The starting design is an antibody Fv that sits against the helices and adjoining loops of a TfoX/Sxy family protein from Actinomycetes.

Target sequence: MPYDEQLAERVRALVPSLPVAPVRERPMFGGLGFLTDGGHMAVCVAGSGEGLLVRVPAEDSPALRAQDGVGPMVMGGRASASWVVVATGLLTDYDALRAWCRRGDAVAAALPPKER

Starting design: VH: EVQLLESGGGLVQPGGSLRLSCAASGFTFSDYYMSWVRQAPGKGLEWVSSIGSYGSNIYYADSVKGRFTISRDNSKNTLYLQMNSLRAEDTAVYYCAREYYSRYDEPDPMDVWGQGTTVTVSS VL: QAVLTQPASLSASPGASASLTCTLRSGFNVRFYDIYWYQQKPGSPPQYLLRYFSDSSKQQGSGVPSRFSGSKDASANAGILLISGLQSEDEADYYCMILHSGKRVFGGGTKLTVL

Folding the sequences together gives this model.
């Protein structure tokens, strides 16, 4: 599936204003990842209508998923502790979209750089 | 209690080099992003460079890119700015500033500033 | 080309209000940016005043009086620092700043004189 192009455009417009602005876009699994200079994906725009994948602290993941429209990211039958899926209905307001993108950016920016 | 103390400023000729240091105390240095900001005499603030808490996420102003190198040593609570190929227009007071960055809150860019160290590039 | 433009100077009387503008260049939309404000008095380093993104996303710097506040004028593509109840101690240089693509971009500063 192609990624949600309208959501991607909205995220792309916000990215330069993020404190540790992602410097790369990378297509993956039908989505579009936004990566920091340290090599970590802060957010990923999923397929049309599938929402936004947001990196979160593992300790916060259960509380965040308690919110209607926020669910686990499941890979290979396992829920990720470090990612949530935010439904598009929660992202129609620019302040809400920005808050989720800022959360992913903050977590990615706090991680040690990936080894090459 | 929170303190940033710059050092290493001085008089240098065009084309010369200088290394600035910023000693941090009163906070957990390795939790913060750090920046250098300069101010030429009678002029406004100009951001020079920033560095992330782990030494990645490094950014430079176009005016210094390729000539200046920002770095940090978290074991010594110290930020550095290596300045090479200095020009007259690099003459300024150089401030270090910390940037509070929390995975839970909005960041406070440059919430604490040092007193500055003066760099004069003159023949 | 300057990204942020501030008027070079502004004068106002004690007790009045001052409205300091920070205009973003064409191609930038103030809606997307946090606007950060700093105060600098002669002989001193700058001090953080506040951040404004929206009424629901703003922050006052530690110890900064409530008479300092931020806002935006979308039609002018500008951030605004409002200082009400002006006091002589408010005489200073004021800088706005945005984060853009990892860079910290300052305006040229406004010298506020309190007469």
């Amino acid at each position: 599936m192609p990624y949600d192009e309208q959501l991607a455009e909205r995220v792309r417009a916000l990215v330069p204003s993020l404190p540790v602005a992602p410097v790369r876009e990378r297509p993956m699994f039908g989505g579009l990842g936004f990566l920091t200079d340290g090599g970590h994906m802060a957010v990923c725009v999923a397929g049309s209508g599938e929402g936004l994948l947001v990196r979160v602290p593992a300790e916060d993941s259960p509380a965040l998923r308690a919110q209607d429209g926020v669910g686990p990211m499941v890979m290979g039958g396992r829920a990720s502790a470090s990612w949530v899926v935010v439904a598009t209905g929660l992202l129609t307001d620019y302040d809400a979209l920005r808050a989720w993108c800022r959360r992913g950016d903050a977590v990615a920016a706090a991680l040690p750089p990936k080894e090459r | 209690e929170v303190q940033l103390l710059e050092s290493g400023g001085g008089l240098v000729q065009p084309g010369g080099s200088l290394r600035l240091s910023c000693a941090a105390s009163g906070f957990t240095f390795s939790d913060y992003y750090m920046s250098w900001v300069r101010q030429a005499p009678g002029k406004g603030l100009e951001w020079v460079s920033s560095i992330g808490s782990y030494g990645s996420n490094i950014y430079y102003a176009d005016s210094v890119k390729g000539r200046f190198t920002i770095s940090r040593d978290n074991s010594k609570n110290t930020l550095y700015l290596q300045m090479n190929s200095l020009r007259a227009e690099d003459t300024a007071v150089y401030y270090c500033a910390r940037e509070y960055y929390s995975r839970y809150d909005e960041p406070d860019p440059m919430d604490v500033w040092g007193q500055g160290t003066t760099v004069t590039v003159s023949s | 080309q300057a990204v942020l433009t501030q008027p070079a100077s502004l004068s106002a009387s004690p007790g009045a209000s001052a409205s300091l503008t920070c205009t973003l260049r064409s191609g930038f939309n103030v809606r997307f940016y946090d606007i950060y404000w700093y105060q600098q008095k002669p002989g001193s380093p700058p001090q953080y005043l506040l951040r404004y993104f929206s009424d629901s996303s703003k922050q006052q710097g530690s110890g900064v009086p409530s008479r300092f506040s931020g806002s935006k004028d979308a039609s002018a593509n500008a951030g605004i620092l409002l200082i009400s109840g002006l006091q002589s101690e408010d005489e200073a240089d004021y800088y706005c700043m945005i984060l853009h693509s990892g860079k910290r971009v300052f305006g040229g500063g406004t010298k506020l004189t309190v007469l």

Residues are numbered sequentially along each chain, not by an antibody scheme. The target's Pro19 and Val20 nestle among heavy Tyr33, Tyr101 and Pro107 and light Leu99. Light Asp34 pairs with target Arg98 and Arg102, while heavy Arg103 reaches target Glu59. All structures and binding effects here are computed and would need confirming by experiment. Each mutant is built on the best design so far, called the template.

Q: Light Phe53, in CDR-L2, rests against target Arg98. Does predicted binding rise after light F53W?

A: Yes, it rises, and this mutant becomes the template. Trp53 keeps the Arg98 contact, reaches target Leu14 and hydrogen-bonds to Asp95, while nearby light-chain serines gain bonds to Asp95 and Arg98. The larger ring, with its NH donor, probably suits this partly greasy, partly charged patch.

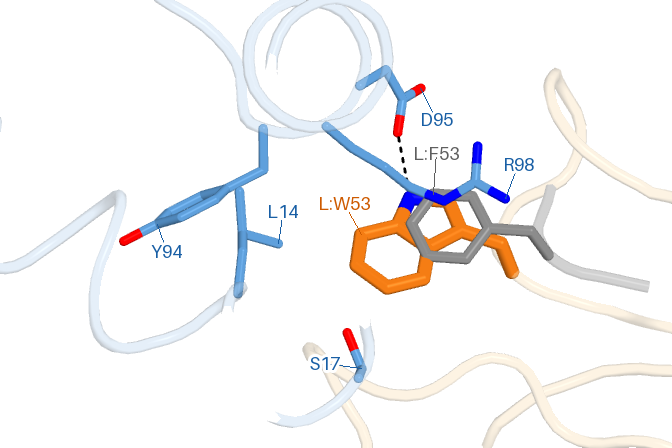
Light F53W by target Leu14, Asp95 and Arg98, with the old side chain gray, the new one orange and target residues blue. The close-ups each come from a single predicted structure, whose polar contacts are dashed; the discussion ignores those that don't recur across predictions.

Q: Heavy Tyr54 lies on target Ala110, Leu111 and Pro112, and light Ser101 shares a backbone hydrogen bond with target Pro16. What do heavy Y54R and light S101W together mean for binding?

A: Enhanced binding is predicted, and both are carried forward. Arg54 trades the packing for a hydrogen bond to the Ala110 backbone. Trp101 keeps its backbone bond and covers target Val15, Pro16 and Ala21. Burying that nonpolar patch plausibly helps, though this mutant alone cannot divide the credit.

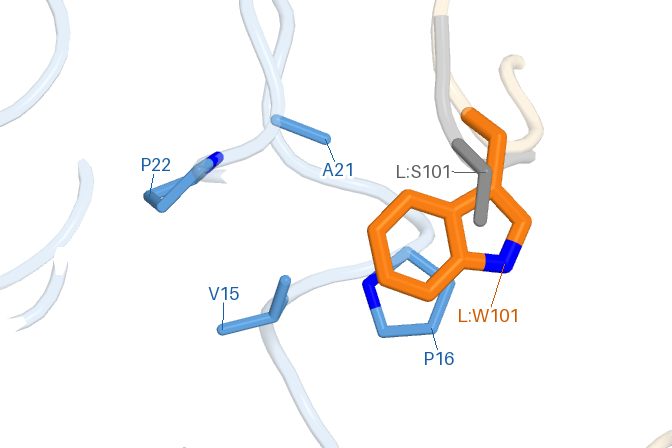
Light S101W by target Val15, Pro16, Ala21 and Pro22.

Q: Neither heavy Ser53 nor heavy Asp105 has a lasting contact with the target. Might a mutant with heavy S53R and D105G bind more poorly?

A: No, it is predicted to bind better, and both mutations join the template. Arg53 finds no regular partner, and Gly105 only grazes target Pro19, Arg102 and Ala106. The contacts do not explain the gain.

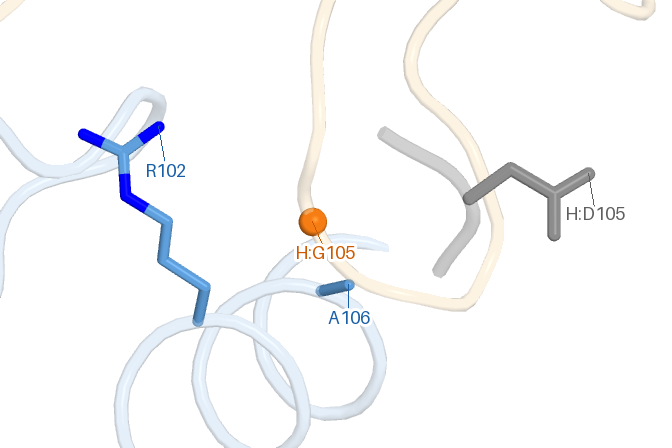
Heavy D105G near target Arg102 and Ala106, with the old binder laid onto the new pose.

Q: Light Trp53 touches target Leu14 and Arg98 and bonds to Asp95. Suppose light W53F is introduced: what happens to binding?

A: It is predicted to weaken, so the template stands. Phe53 lies against Asp95 and Arg98 but gives up the hydrogen bond and the reach to Leu14, which likely accounts for the drop. Heavy Glu106 also loses its salt bridge to target Arg98.

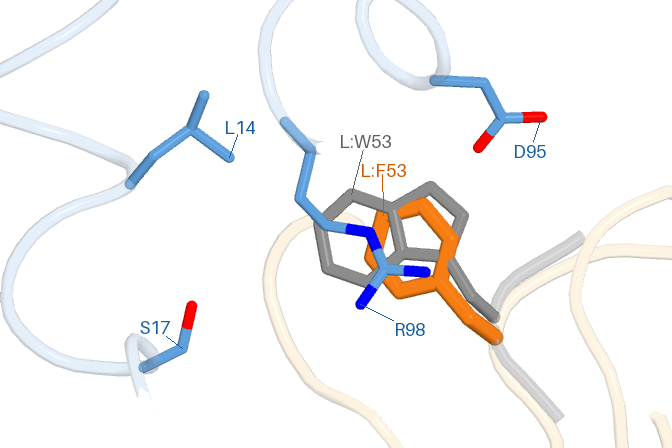
Light W53F by target Leu14, Ser17, Asp95 and Arg98.

Q: Light His100 just brushes target Pro16, while light Trp53 spans target Leu14, Asp95 and Arg98. Does binding rise after light W53F plus H100Q?

A: No, predicted binding falls sharply, and neither is kept. Phe53 again rests on Asp95 and Arg98, and Gln100 still brushes Pro16. The drop exceeds that of W53F alone, suggesting an added cost from H100Q that the contacts do not reveal.

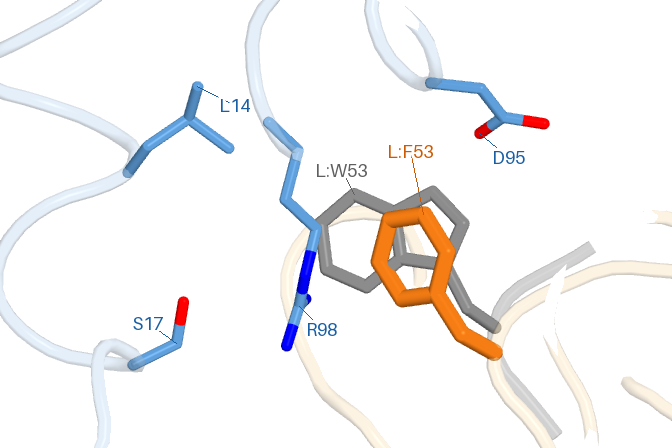
Light W53F in the double mutant, by target Leu14, Asp95 and Arg98.

Q: Light Phe32 leans on target Ala13 and Tyr94, and its backbone bonds to Ser17. What is the consequence of light F32M?

A: Predicted binding is essentially unaltered, and the template stays. Met32 makes the same contacts, although light Arg31 slips off Tyr94. Another hydrophobic side chain can apparently stand in for the ring.

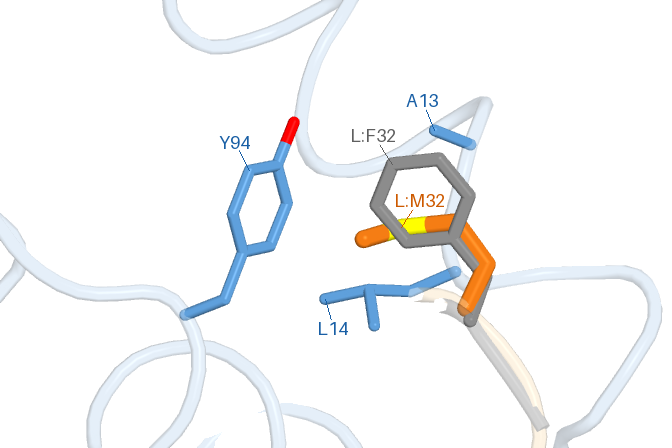
Light F32M by target Ala13, Leu14 and Tyr94.

Q: Light Arg51, a framework residue, sits near the like charge of target Arg98. Might light R51K be expected to bind more poorly?

A: No, similar binding is expected, and Arg51 remains. Lys51 lies near target Arg102 instead, so any repulsion has probably just moved.

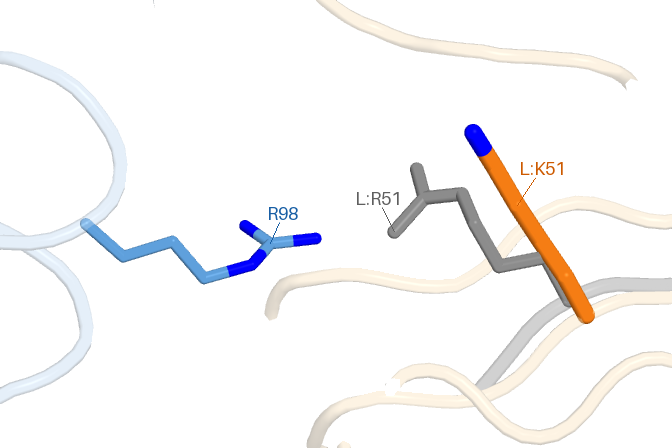
Light R51K with target Arg98.

Q: Light Trp101 covers target Val15, Pro16 and Ala21. Suppose light W101S is introduced: how does binding respond?

A: It is expected to weaken, so Trp101 stays. Serine preserves the backbone bond to Pro16 but loses the packing. With this position changed alone, the tryptophan's nonpolar contact looks valuable in its own right.

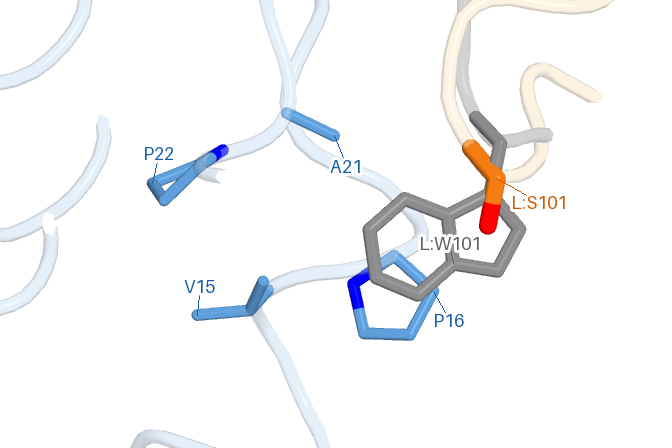
Light W101S by target Val15, Pro16, Ala21 and Pro22.

Q: Heavy Gly105 skims target Pro19, Arg102 and Ala106, and light Trp101 sits on the patch around target Pro16. Does binding rise after heavy G105D with light W101S?

A: No, predicted binding falls, and the template is unchanged. Asp105 meets Arg102 through packing and a backbone hydrogen bond, while Ser101 again leaves the patch uncovered. W101S alone gives a comparable drop, so there is no clear verdict on G105D.

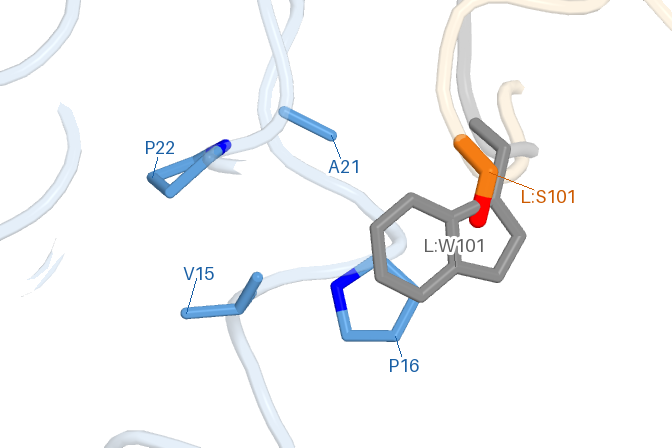
Light W101S in the double mutant, by target Val15, Pro16 and Ala21.

Q: Light Asp34 forms salt bridges with target Arg98 and Arg102, while heavy Gly105 makes only glancing contact. What follows from heavy G105D with light D34Q?

A: Greatly reduced binding is predicted, and both are dropped. The mutant cannot be placed reliably on the target, so its contacts are unknown. Losing the charge that pairs with the arginines is a likely cause, but D34Q is not tested alone.

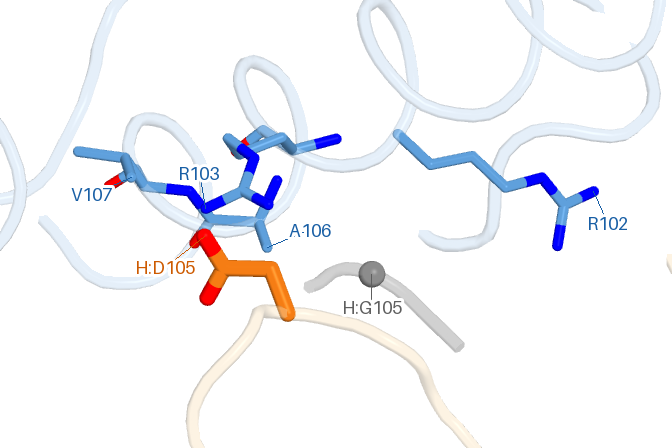
Heavy G105D near target Arg102, Arg103 and Ala106, with the mutant laid onto the template's pose.

Q: Beside light Asp34 and its arginine partners, light Ser54 hydrogen-bonds to target Asp95. Might light D34Y with S54Y bind more poorly?

A: Yes, far poorer binding is expected, and the template holds. Tyr34 rests against target Arg98 without the salt bridges, and Tyr54 hardly reaches Asp95. Bulky rings seem a poor exchange for these short polar groups, though each mutation's share is unclear.

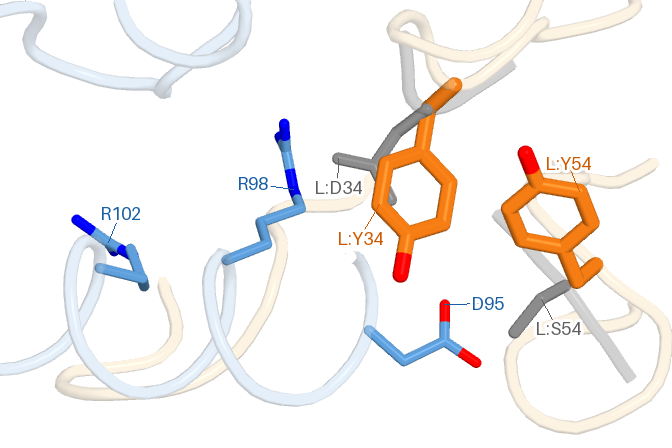
Light D34Y and S54Y by target Asp95, Arg98 and Arg102.

Q: Heavy Tyr33 presses on target Val20, and heavy Tyr104 on target Arg103. Suppose heavy Y33R and Y104R are introduced: what happens?

A: Modelled binding weakens, so both tyrosines stay. Arg33 scarcely meets Val20. Arg104 gains a salt bridge to target Asp60, but heavy Arg103 loses its own, and the new charge lies close to target Arg103. Lost packing and repulsion may both contribute.

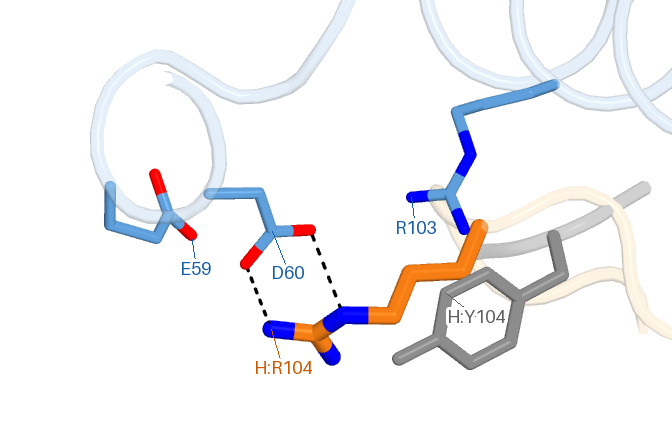
Heavy Y104R by target Glu59, Asp60 and Arg103.

Q: Light Leu99, in CDR-L3, sits against target Pro19. Does binding rise after light L99P?

A: No, it is predicted to fall, and Leu99 is retained. Pro99 loses Pro19 and only skims target Pro16 and Ser17. Proline probably lacks leucine's reach and may also constrain the loop.

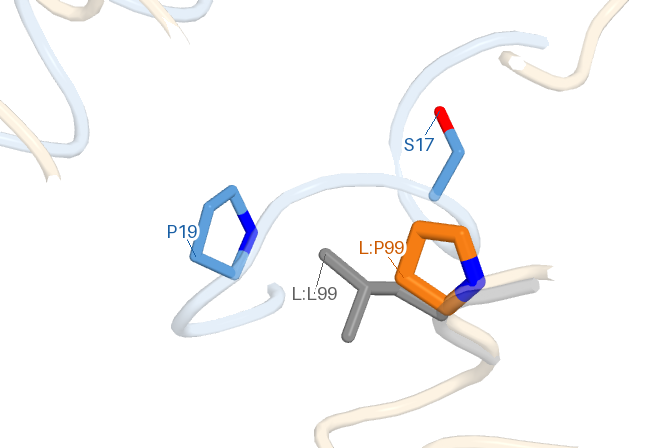
Light L99P by target Ser17 and Pro19.

Q: Light Phe32 contacts target Ala13 and Tyr94 with its ring. What does light F32W mean for binding?

A: Little change is predicted, and Phe32 stays. Trp32 keeps those contacts and the backbone bond to target Ser17, and adds Arg10, Leu14 and Leu97. Since methionine also performs similarly, extra bulk here seems to buy little.

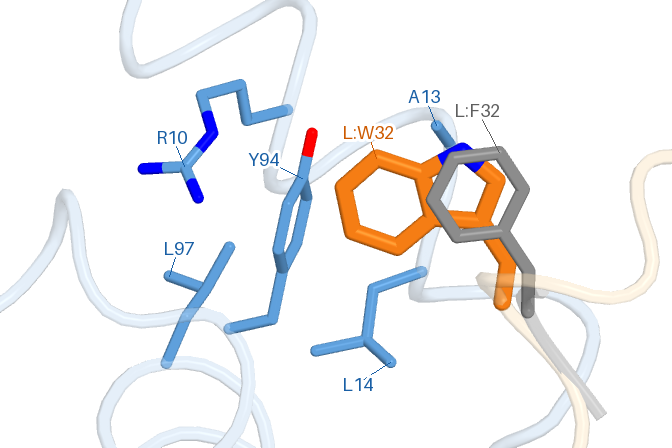
Light F32W by target Arg10, Ala13, Leu14, Tyr94 and Leu97.

Q: Heavy Tyr101 lies on target Pro19 and Ala106 and hydrogen-bonds to target Asp105, while light Trp53 engages target Leu14, Asp95 and Arg98. Might heavy Y101F with light W53F bind more poorly?

A: Yes, poorer binding is expected, and neither is adopted. Phe101, lacking the hydroxyl, retains only Pro19, and Phe53 again loses Leu14 and the Asp95 bond. W53F alone could explain the decline, leaving the hydroxyl's value unsettled.

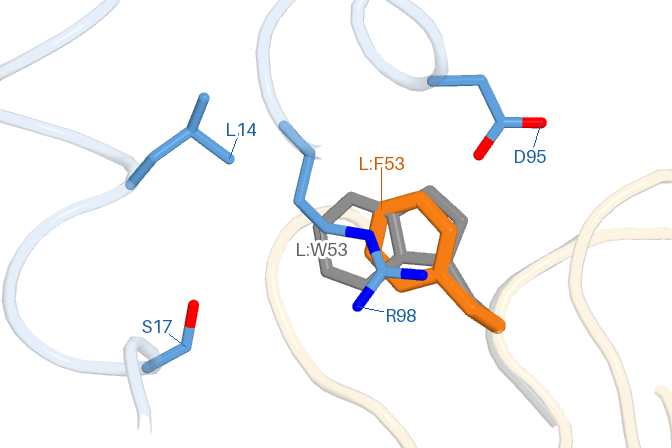
Light W53F in this mutant, by target Leu14, Ser17, Asp95 and Arg98.

The best design overall carries light F53W and S101W with heavy S53R, Y54R and D105G. It is predicted to bind far better than the starting design, with a confidently modelled interface.

Final design: VH: EVQLLESGGGLVQPGGSLRLSCAASGFTFSDYYMSWVRQAPGKGLEWVSSIGRRGSNIYYADSVKGRFTISRDNSKNTLYLQMNSLRAEDTAVYYCAREYYSRYGEPDPMDVWGQGTTVTVSS VL: QAVLTQPASLSASPGASASLTCTLRSGFNVRFYDIYWYQQKPGSPPQYLLRYWSDSSKQQGSGVPSRFSGSKDASANAGILLISGLQSEDEADYYCMILHWGKRVFGGGTKLTVL

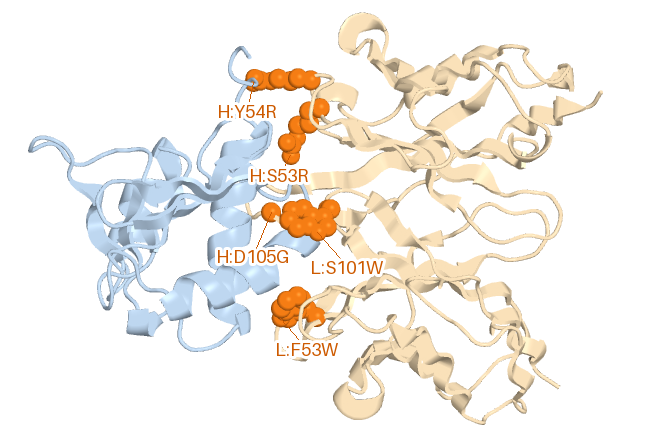
The final complex, with the target pale blue, the binder pale orange and side chains that differ from the start as orange spheres.

For this target, the predictions most clearly favor tryptophan at light 53, spanning target Leu14, Asp95 and Arg98, and at light 101, covering target Val15, Pro16 and Ala21. They also favor leucine's nonpolar reach at light 99, against target Pro19. On the evidence of paired mutations only, they prefer an acid at light 34 facing target Arg98 and Arg102, a small hydrogen-bonding residue at light 54, and tyrosines at heavy 33 and 104. The retained heavy-chain mutations are never isolated, so their individual worth is open.

Light 32 accepts phenylalanine, methionine or tryptophan, and light 51 takes arginine or lysine. The predictions argue against shrinking either key tryptophan or putting proline at light 99. More tentatively, they discourage neutralizing light Asp34, swapping light His100 for glutamine, and placing a positive charge beside target Arg103.